Minibinder substitutions against a Mut7-C RNAse domain-containing protein

The starting design is a 63-residue minibinder that sets two helices and its C-terminal tail against a Mut7-C RNAse domain-containing protein from Nitrososphaerota. All complexes here are computer models, and every binding outcome is a prediction drawn from them.

Target: MNTRPNFVIDSMLGNLAKKLRILGYDSKYFSTIEDDKLVLIAKNEKRVIITKDEQLAKNAEKQNIMCVLIRGNDELEQVVQINSKIKLGQFSVDTDSSYCIECNGNLEQVEKFRIIGKVPEGVLEREKKFWMCNACKKIYWEGTHFQKLQEFAARLNDRMN

Starting binder: QEPPDFSGDAPEREEAERFWRRNARLRRELRELVRERGPGDPALRRRLRQAEDALRALRGPTF

Predicted complex (target, then binder):
Amino acid sequence: MNTRPNFVIDSMLGNLAKKLRILGYDSKYFSTIEDDKLVLIAKNEKRVIITKDEQLAKNAEKQNIMCVLIRGNDELEQVVQINSKIKLGQFSVDTDSSYCIECNGNLEQVEKFRIIGKVPEGVLEREKKFWMCNACKKIYWEGTHFQKLQEFAARLNDRMN
Amino acid sequence: QEPPDFSGDAPEREEAERFWRRNARLRRELRELVRERGPGDPALRRRLRQAEDALRALRGPTF
């Protein structure tokens, strides 16, 4: 895939939005939003709508807006459904390419001296690389859960052709 | 105030939770102290801001 799609995601799919951000996809998510406003965001920002709501999906189609209707609650199967409709290509987890899990902001690498006192001392000693979200200031490192996220991406790739 | 949902294996998650709770307690105590003594102490306000920064930096899951 030569370009990455950007998403806007139904309030029912917050955990999927977080996974897509980890996988490197700009994914807007709102805990509450009217369908009309969600469709307008998709149109104006050229985003793909991800939803469980059949009526919203039908309305998006009438307006010629790309939409993926999701069934089930398993996040791996949900991403497979997205890939089936809008070929995403190979999946990977790379913190330099990820979006902020919490707010969808951009992550930038930061030097340790700038984050003393903001992360646990043991983490600061053990980890070499840190990132900070430019918007909400959350700090990231590739911690003990990172391997499980990479395994999730590998399972997604196994499900592709 | 409820702690955020931390990710990671148990030792790293517990370390993050302890750090967060330490700063949450400090913020609460410093807010009360500022309320009691008024807004005029710059050192006290700096300490409060530092605790708030730590809580903002570590809220929610990580990689």

Helix 1 lies along the target's Lys118 to Arg126 stretch and reaches its Trp141 and Thr144. The end of helix 2 and the tail follow the target strand around Lys138 and Ile139, making backbone hydrogen bonds, and the binder's last residue, Phe63, sits in a largely hydrophobic pocket. Each variant is made from the best design so far, the incumbent, and compared with it.

1. Predicted binding by the Leu58Met variant surpasses that of the incumbent. At the end of helix 2, leucine rests against the target's Pro120 and Trp141. Methionine keeps both and adds Val119, probably because its longer, flexible chain follows this nonpolar surface more closely. Met58 is carried forward.

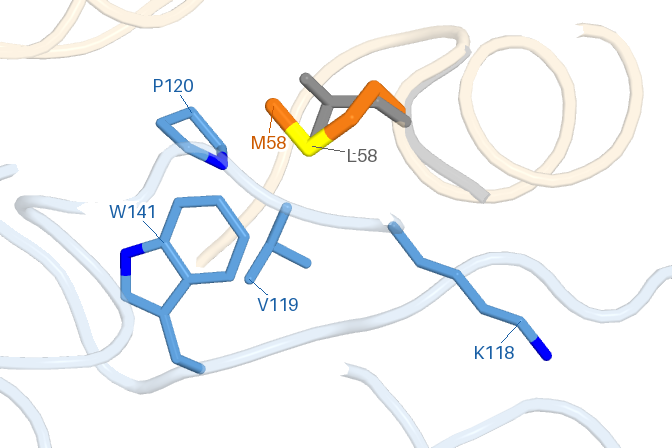
Leu58Met, with the old side chain in gray, the new one in orange and target residues Lys118, Val119, Pro120 and Trp141 in blue. Each close-up shows one of several predicted models, with close polar atoms joined by dashes; some don't hold up in repeat predictions, and the text doesn't count them.

2. If you make Ala16Leu, predicted binding goes up. Alanine, in helix 1, only grazes the target's Pro120, whereas leucine meets both Pro120 and Trp141, plausibly filling a hydrophobic gap. Nearby, binder Glu12 trades its hydrogen bonds to target Thr144 for a salt bridge with Arg126. Leu16 is kept.

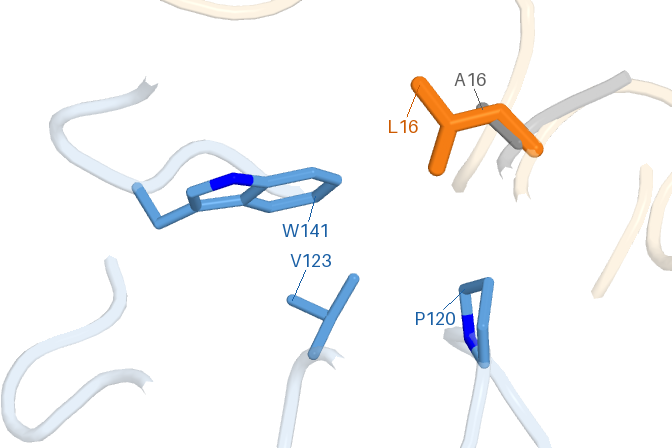
Ala16Leu beside target Pro120, Val123 and Trp141.

3. Ser7Trp against the incumbent gives the incumbent a large predicted advantage. Ser7, in the N-terminal loop, has no stable contact with the target in this incumbent. The tryptophan variant cannot be placed on the target reliably, so there are no contacts to explain the loss.

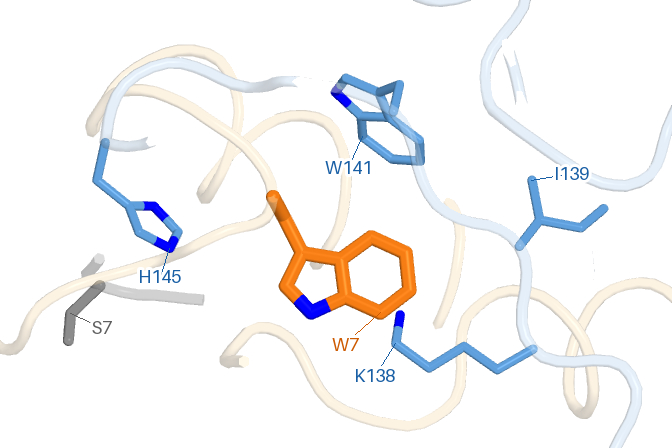
Ser7Trp laid onto the earlier design's pose, near target Lys138, Ile139, Trp141 and His145.

4. Modelled binding by the Pro11Ala variant exceeds that of the incumbent. Proline, early in helix 1, touches the target's Thr144, and alanine gives that up. However, binder Ser7 and Asp9 regain contact with target His145 and Thr144, and Glu12 again bonds to the Thr144 backbone, although a few contacts lapse elsewhere. Removing the rigid ring may let the preceding loop settle against the target. Ala11 is kept.

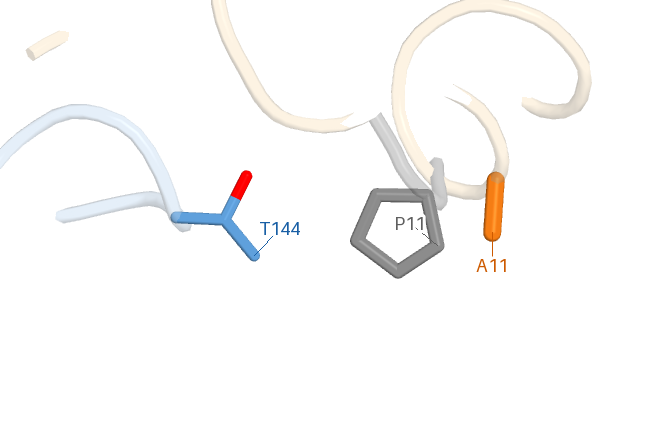
Pro11Ala beside target Thr144.

5. With Phe63Asn, predicted binding drops sharply. The terminal phenylalanine nestles among the target's Ile22, Thr95, Ser98, Ile101, Leu107, Tyr140, Phe146 and Leu149, while its backbone bonds to Trp141 and Gly143. Asparagine holds none of these contacts, presumably being too small and polar for the pocket.

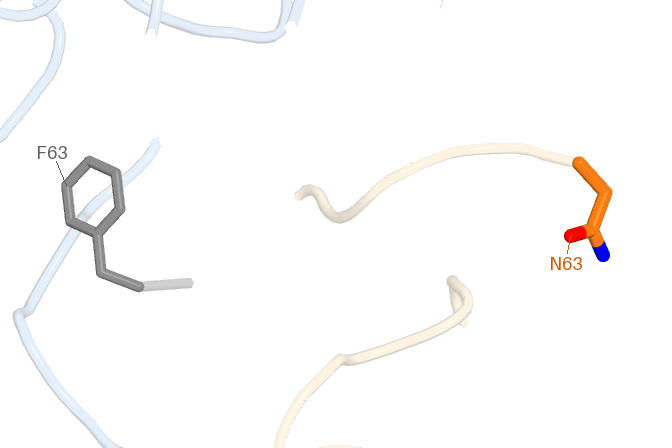
Phe63Asn, with the old binder laid onto the new pose and no target residue close enough to draw.

6. Phe63Glu against the incumbent leaves the incumbent far ahead in predicted binding. Of the target pocket, glutamate touches only Leu149, and both backbone hydrogen bonds disappear. The cost of burying a charge among nonpolar side chains probably keeps it out.

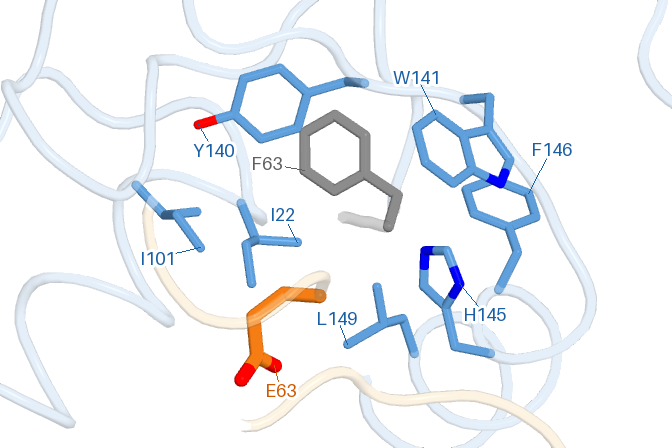
Phe63Glu with target Ile22, Ile101, Tyr140, Phe146 and Leu149.

7. Predicted binding by the Glu12Gln variant trails that of the incumbent. This helix 1 glutamate hydrogen-bonds to the target's Trp141 and Thr144, despite lying near the like-charged Glu127. Glutamine removes that repulsion and still bonds to Thr144, but it loses Trp141, as does the backbone of binder Phe63. The carboxylate's hydrogen bonding seems to outweigh the repulsion.

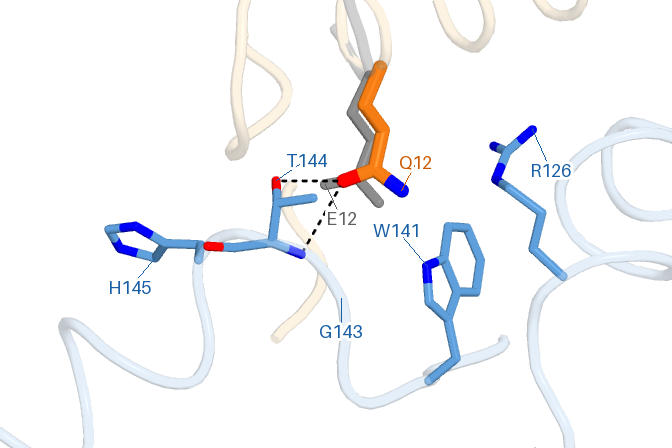
Glu12Gln near target Arg126, Trp141, Gly143 and Thr144.

8. If you make Phe63His, expected binding falls steeply. Histidine retains only the target's Ile22 and Tyr140, with neither backbone bond. A ring alone is apparently not enough, as the pocket seems to need the size and hydrophobicity of phenylalanine.

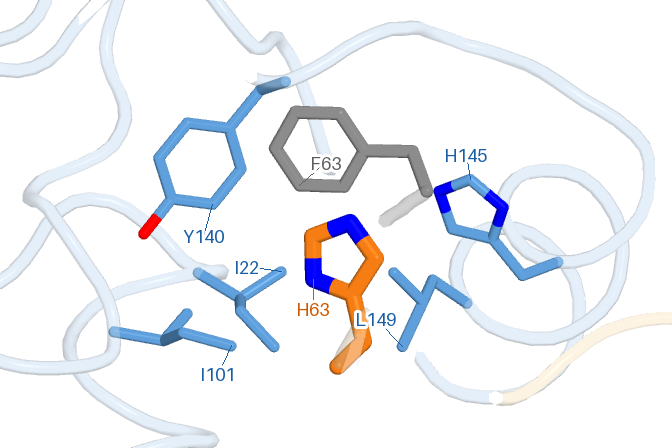
Phe63His, with the old binder laid onto the new pose, near target Ile22, Ile101, Tyr140 and Leu149.

9. Ser7Trp, set against the present incumbent, gives the variant the predicted advantage. Serine now touches the target's His145, and tryptophan extends from there to Ile22, Ile101 and Leu149, which also line the pocket for binder Phe63. This binder differs from variant 3 only by Pro11Ala, which may position the loop so that the large ring can reach this patch. Trp7 is carried forward.

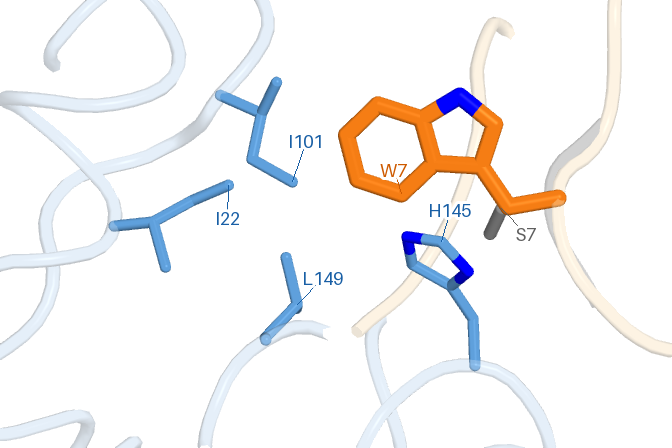
Ser7Trp with target Ile22, Ile101, His145 and Leu149.

10. Computed binding by the Thr62Pro variant resembles that of the incumbent. In the tail, threonine lies against the target's Tyr140 and Trp141 and bonds to the Trp141 backbone. Proline keeps only the side-to-side contact with Trp141. Either the lost interactions matter little or a stiffer tail compensates. Thr62 stays.

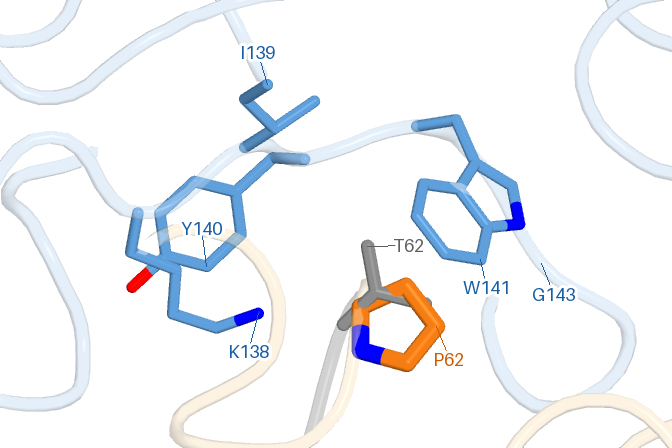
Thr62Pro beside target Ile139, Tyr140 and Trp141.

11. With Asp53Glu, predicted binding stays about where it is. Aspartate, in helix 2, just brushes the target's Lys118, and the longer glutamate makes fuller contact without forming a salt bridge. This contact seems to add little, and Asp53 stays.

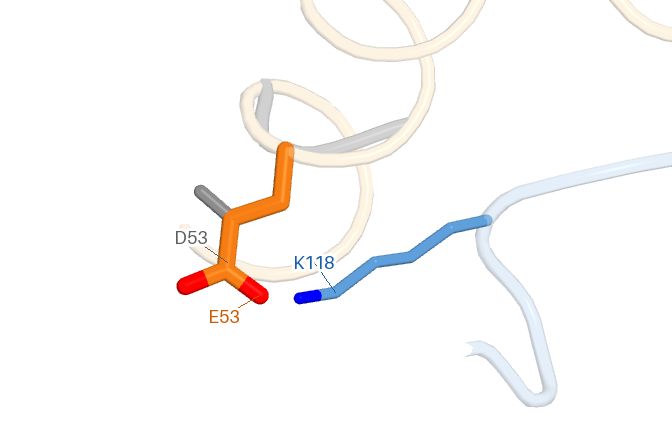
Asp53Glu beside target Lys118.

12. Ala57Lys against the incumbent gives the incumbent a wide predicted lead. This helix 2 alanine sits against the target's Lys118 and Ile139, with a backbone bond to Ile139. Lysine keeps all this and adds Met132 and Lys137, but binder Met58 and Arg59 lose touch with target Pro120 and Lys138, respectively. A long, positive side chain between target lysines likely brings crowding and repulsion that outweigh the added contacts.

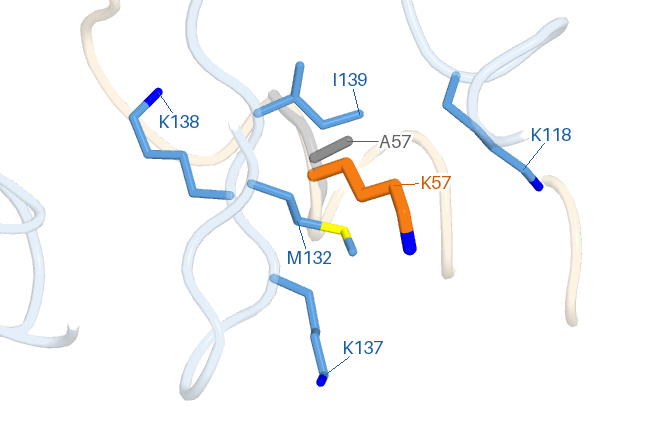
Ala57Lys among target Lys118, Met132, Lys137 and Ile139.

13. Predicted binding by the Leu16Thr variant roughly matches that of the incumbent. Threonine lets go of the target's Pro120 but still reaches Trp141, which the original alanine does not. Trp141 may therefore be the more useful partner for this position. Leu16 stays.

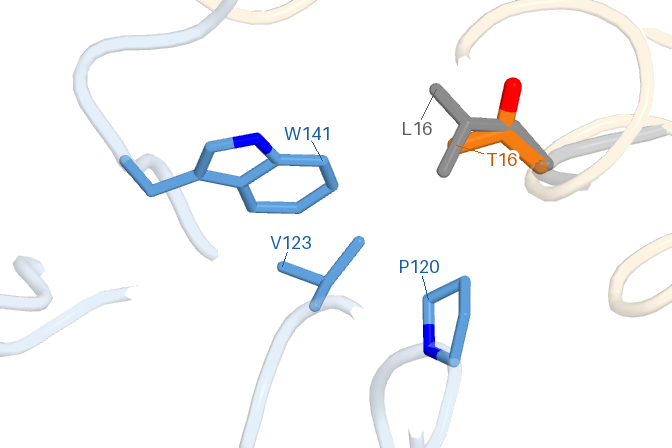
Leu16Thr beside target Pro120, Val123 and Trp141.

14. If you make Glu12Asn, modelled binding goes far down. Asparagine meets the target's Val123 and Arg126 but abandons the hydrogen bonds to Trp141 and Thr144. Binder Asp9 also loses its bond to Thr144, and Trp7 slips off target Ile22 and Leu149. Glutamate's reach, as well as its charge, appears to help hold the N-terminal loop in place.

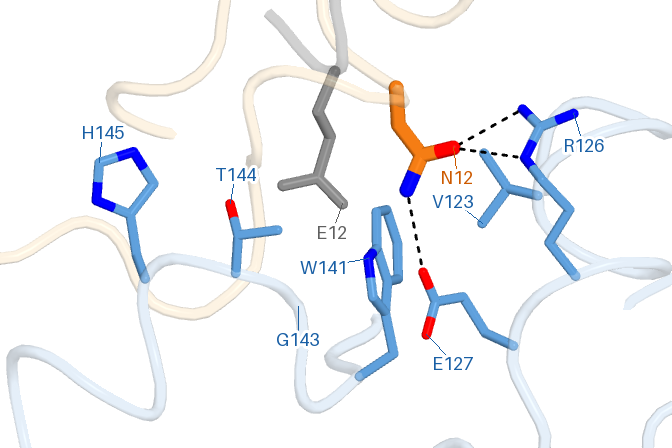
Glu12Asn near target Val123, Arg126, Trp141 and Thr144.

15. Gly8Glu against the incumbent comes out heavily in the incumbent's favor in the predictions. Glycine only skims the target's Thr144 and His145, and glutamate finds no lasting partner. Next to it, binder Trp7 loses target Ile22, Ile101 and His145. The loop may need glycine's backbone freedom or small size to present the tryptophan.

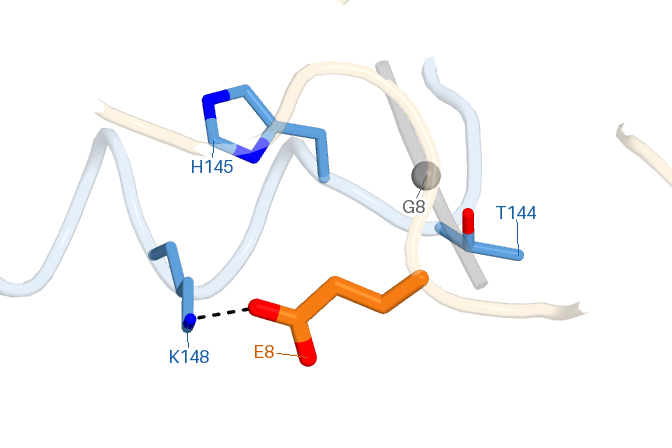
Gly8Glu near target Thr144, His145 and Lys148.

16. Expected binding by the Leu16Tyr variant falls short of the incumbent's. Tyrosine loses the target's Trp141 and hardly reaches Pro120, suggesting that its ring is too bulky for the space leucine occupies. The N-terminal loop's contacts also shift, with binder Trp7 leaving target Ile101 and Leu149.

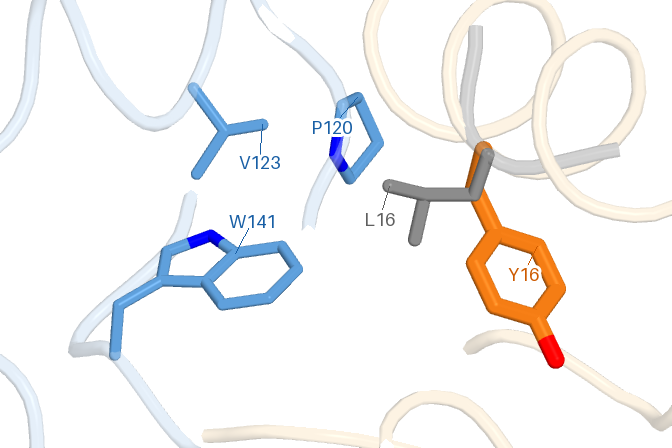
Leu16Tyr beside target Pro120, Val123 and Trp141.

17. With Phe19Ala, predicted binding plunges. Phenylalanine, in helix 1, covers the target's Lys118, Val119 and Pro120. With alanine there, modelling yields no dependable complex. The ring is probably a hydrophobic anchor, though it could also support the binder's own fold.

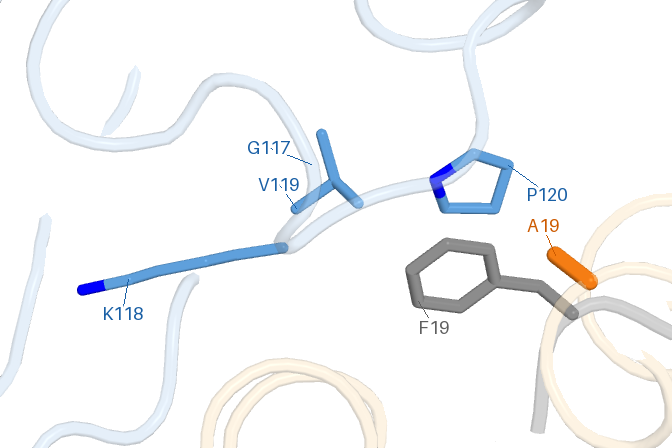
Phe19Ala beside target Lys118, Val119 and Pro120.

18. Phe63Lys against the incumbent hands the incumbent a large predicted advantage. No trustworthy binding arrangement emerges, so the lysine's contacts are unknown. The result fits the other substitutions here, with the target pocket apparently disfavoring polar groups and charges of either sign.

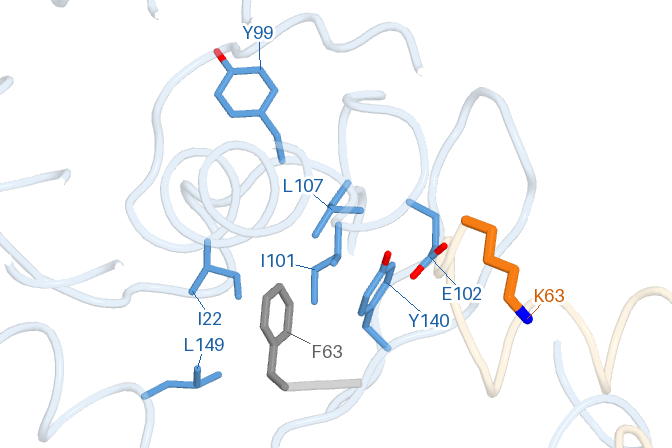
Phe63Lys laid onto the earlier design's pose, near target Ile22, Ile101, Leu107, Tyr140 and Leu149.

The best design overall is variant 9, which carries Ser7Trp, Pro11Ala, Ala16Leu and Leu58Met. It is predicted to bind far better than the starting design, and its interface is modelled with confidence.

Final binder: QEPPDFWGDAAEREELERFWRRNARLRRELRELVRERGPGDPALRRRLRQAEDALRAMRGPTF

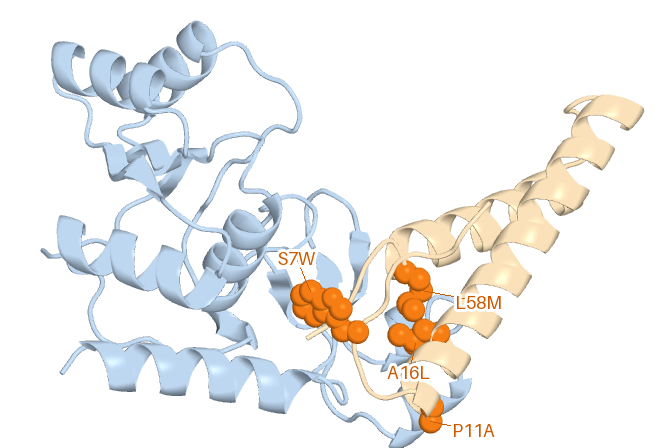
The final complex, with the target in pale blue, the binder in pale orange and the side chains that differ from the start as orange spheres.

Against this target, the predictions favor hydrophobic cover in two places. The first is the target pocket around Ile22, Ile101, Tyr140 and Leu149, filled by binder Phe63 and bordered by Trp7. The tryptophan helps with alanine at binder position 11 but not with proline, and it fares much better beside Gly8 than beside glutamate. The second is the target surface formed by Lys118 to Pro120 and Trp141, which suits an aromatic ring at binder position 19, methionine at 58 and a medium-sized side chain, leucine or threonine, at 16.

Among polar contacts, the predictions favor glutamate at binder position 12, bonding to target Trp141 and Thr144. They also favor a small residue at 57, where the binder backbone meets the target strand. Binder positions 53 and 62 tolerate the substitutions tried. The changes they count against are polar or charged residues at 63, amides at 12, lysine at 57, tyrosine at 16 and removal of the ring at 19.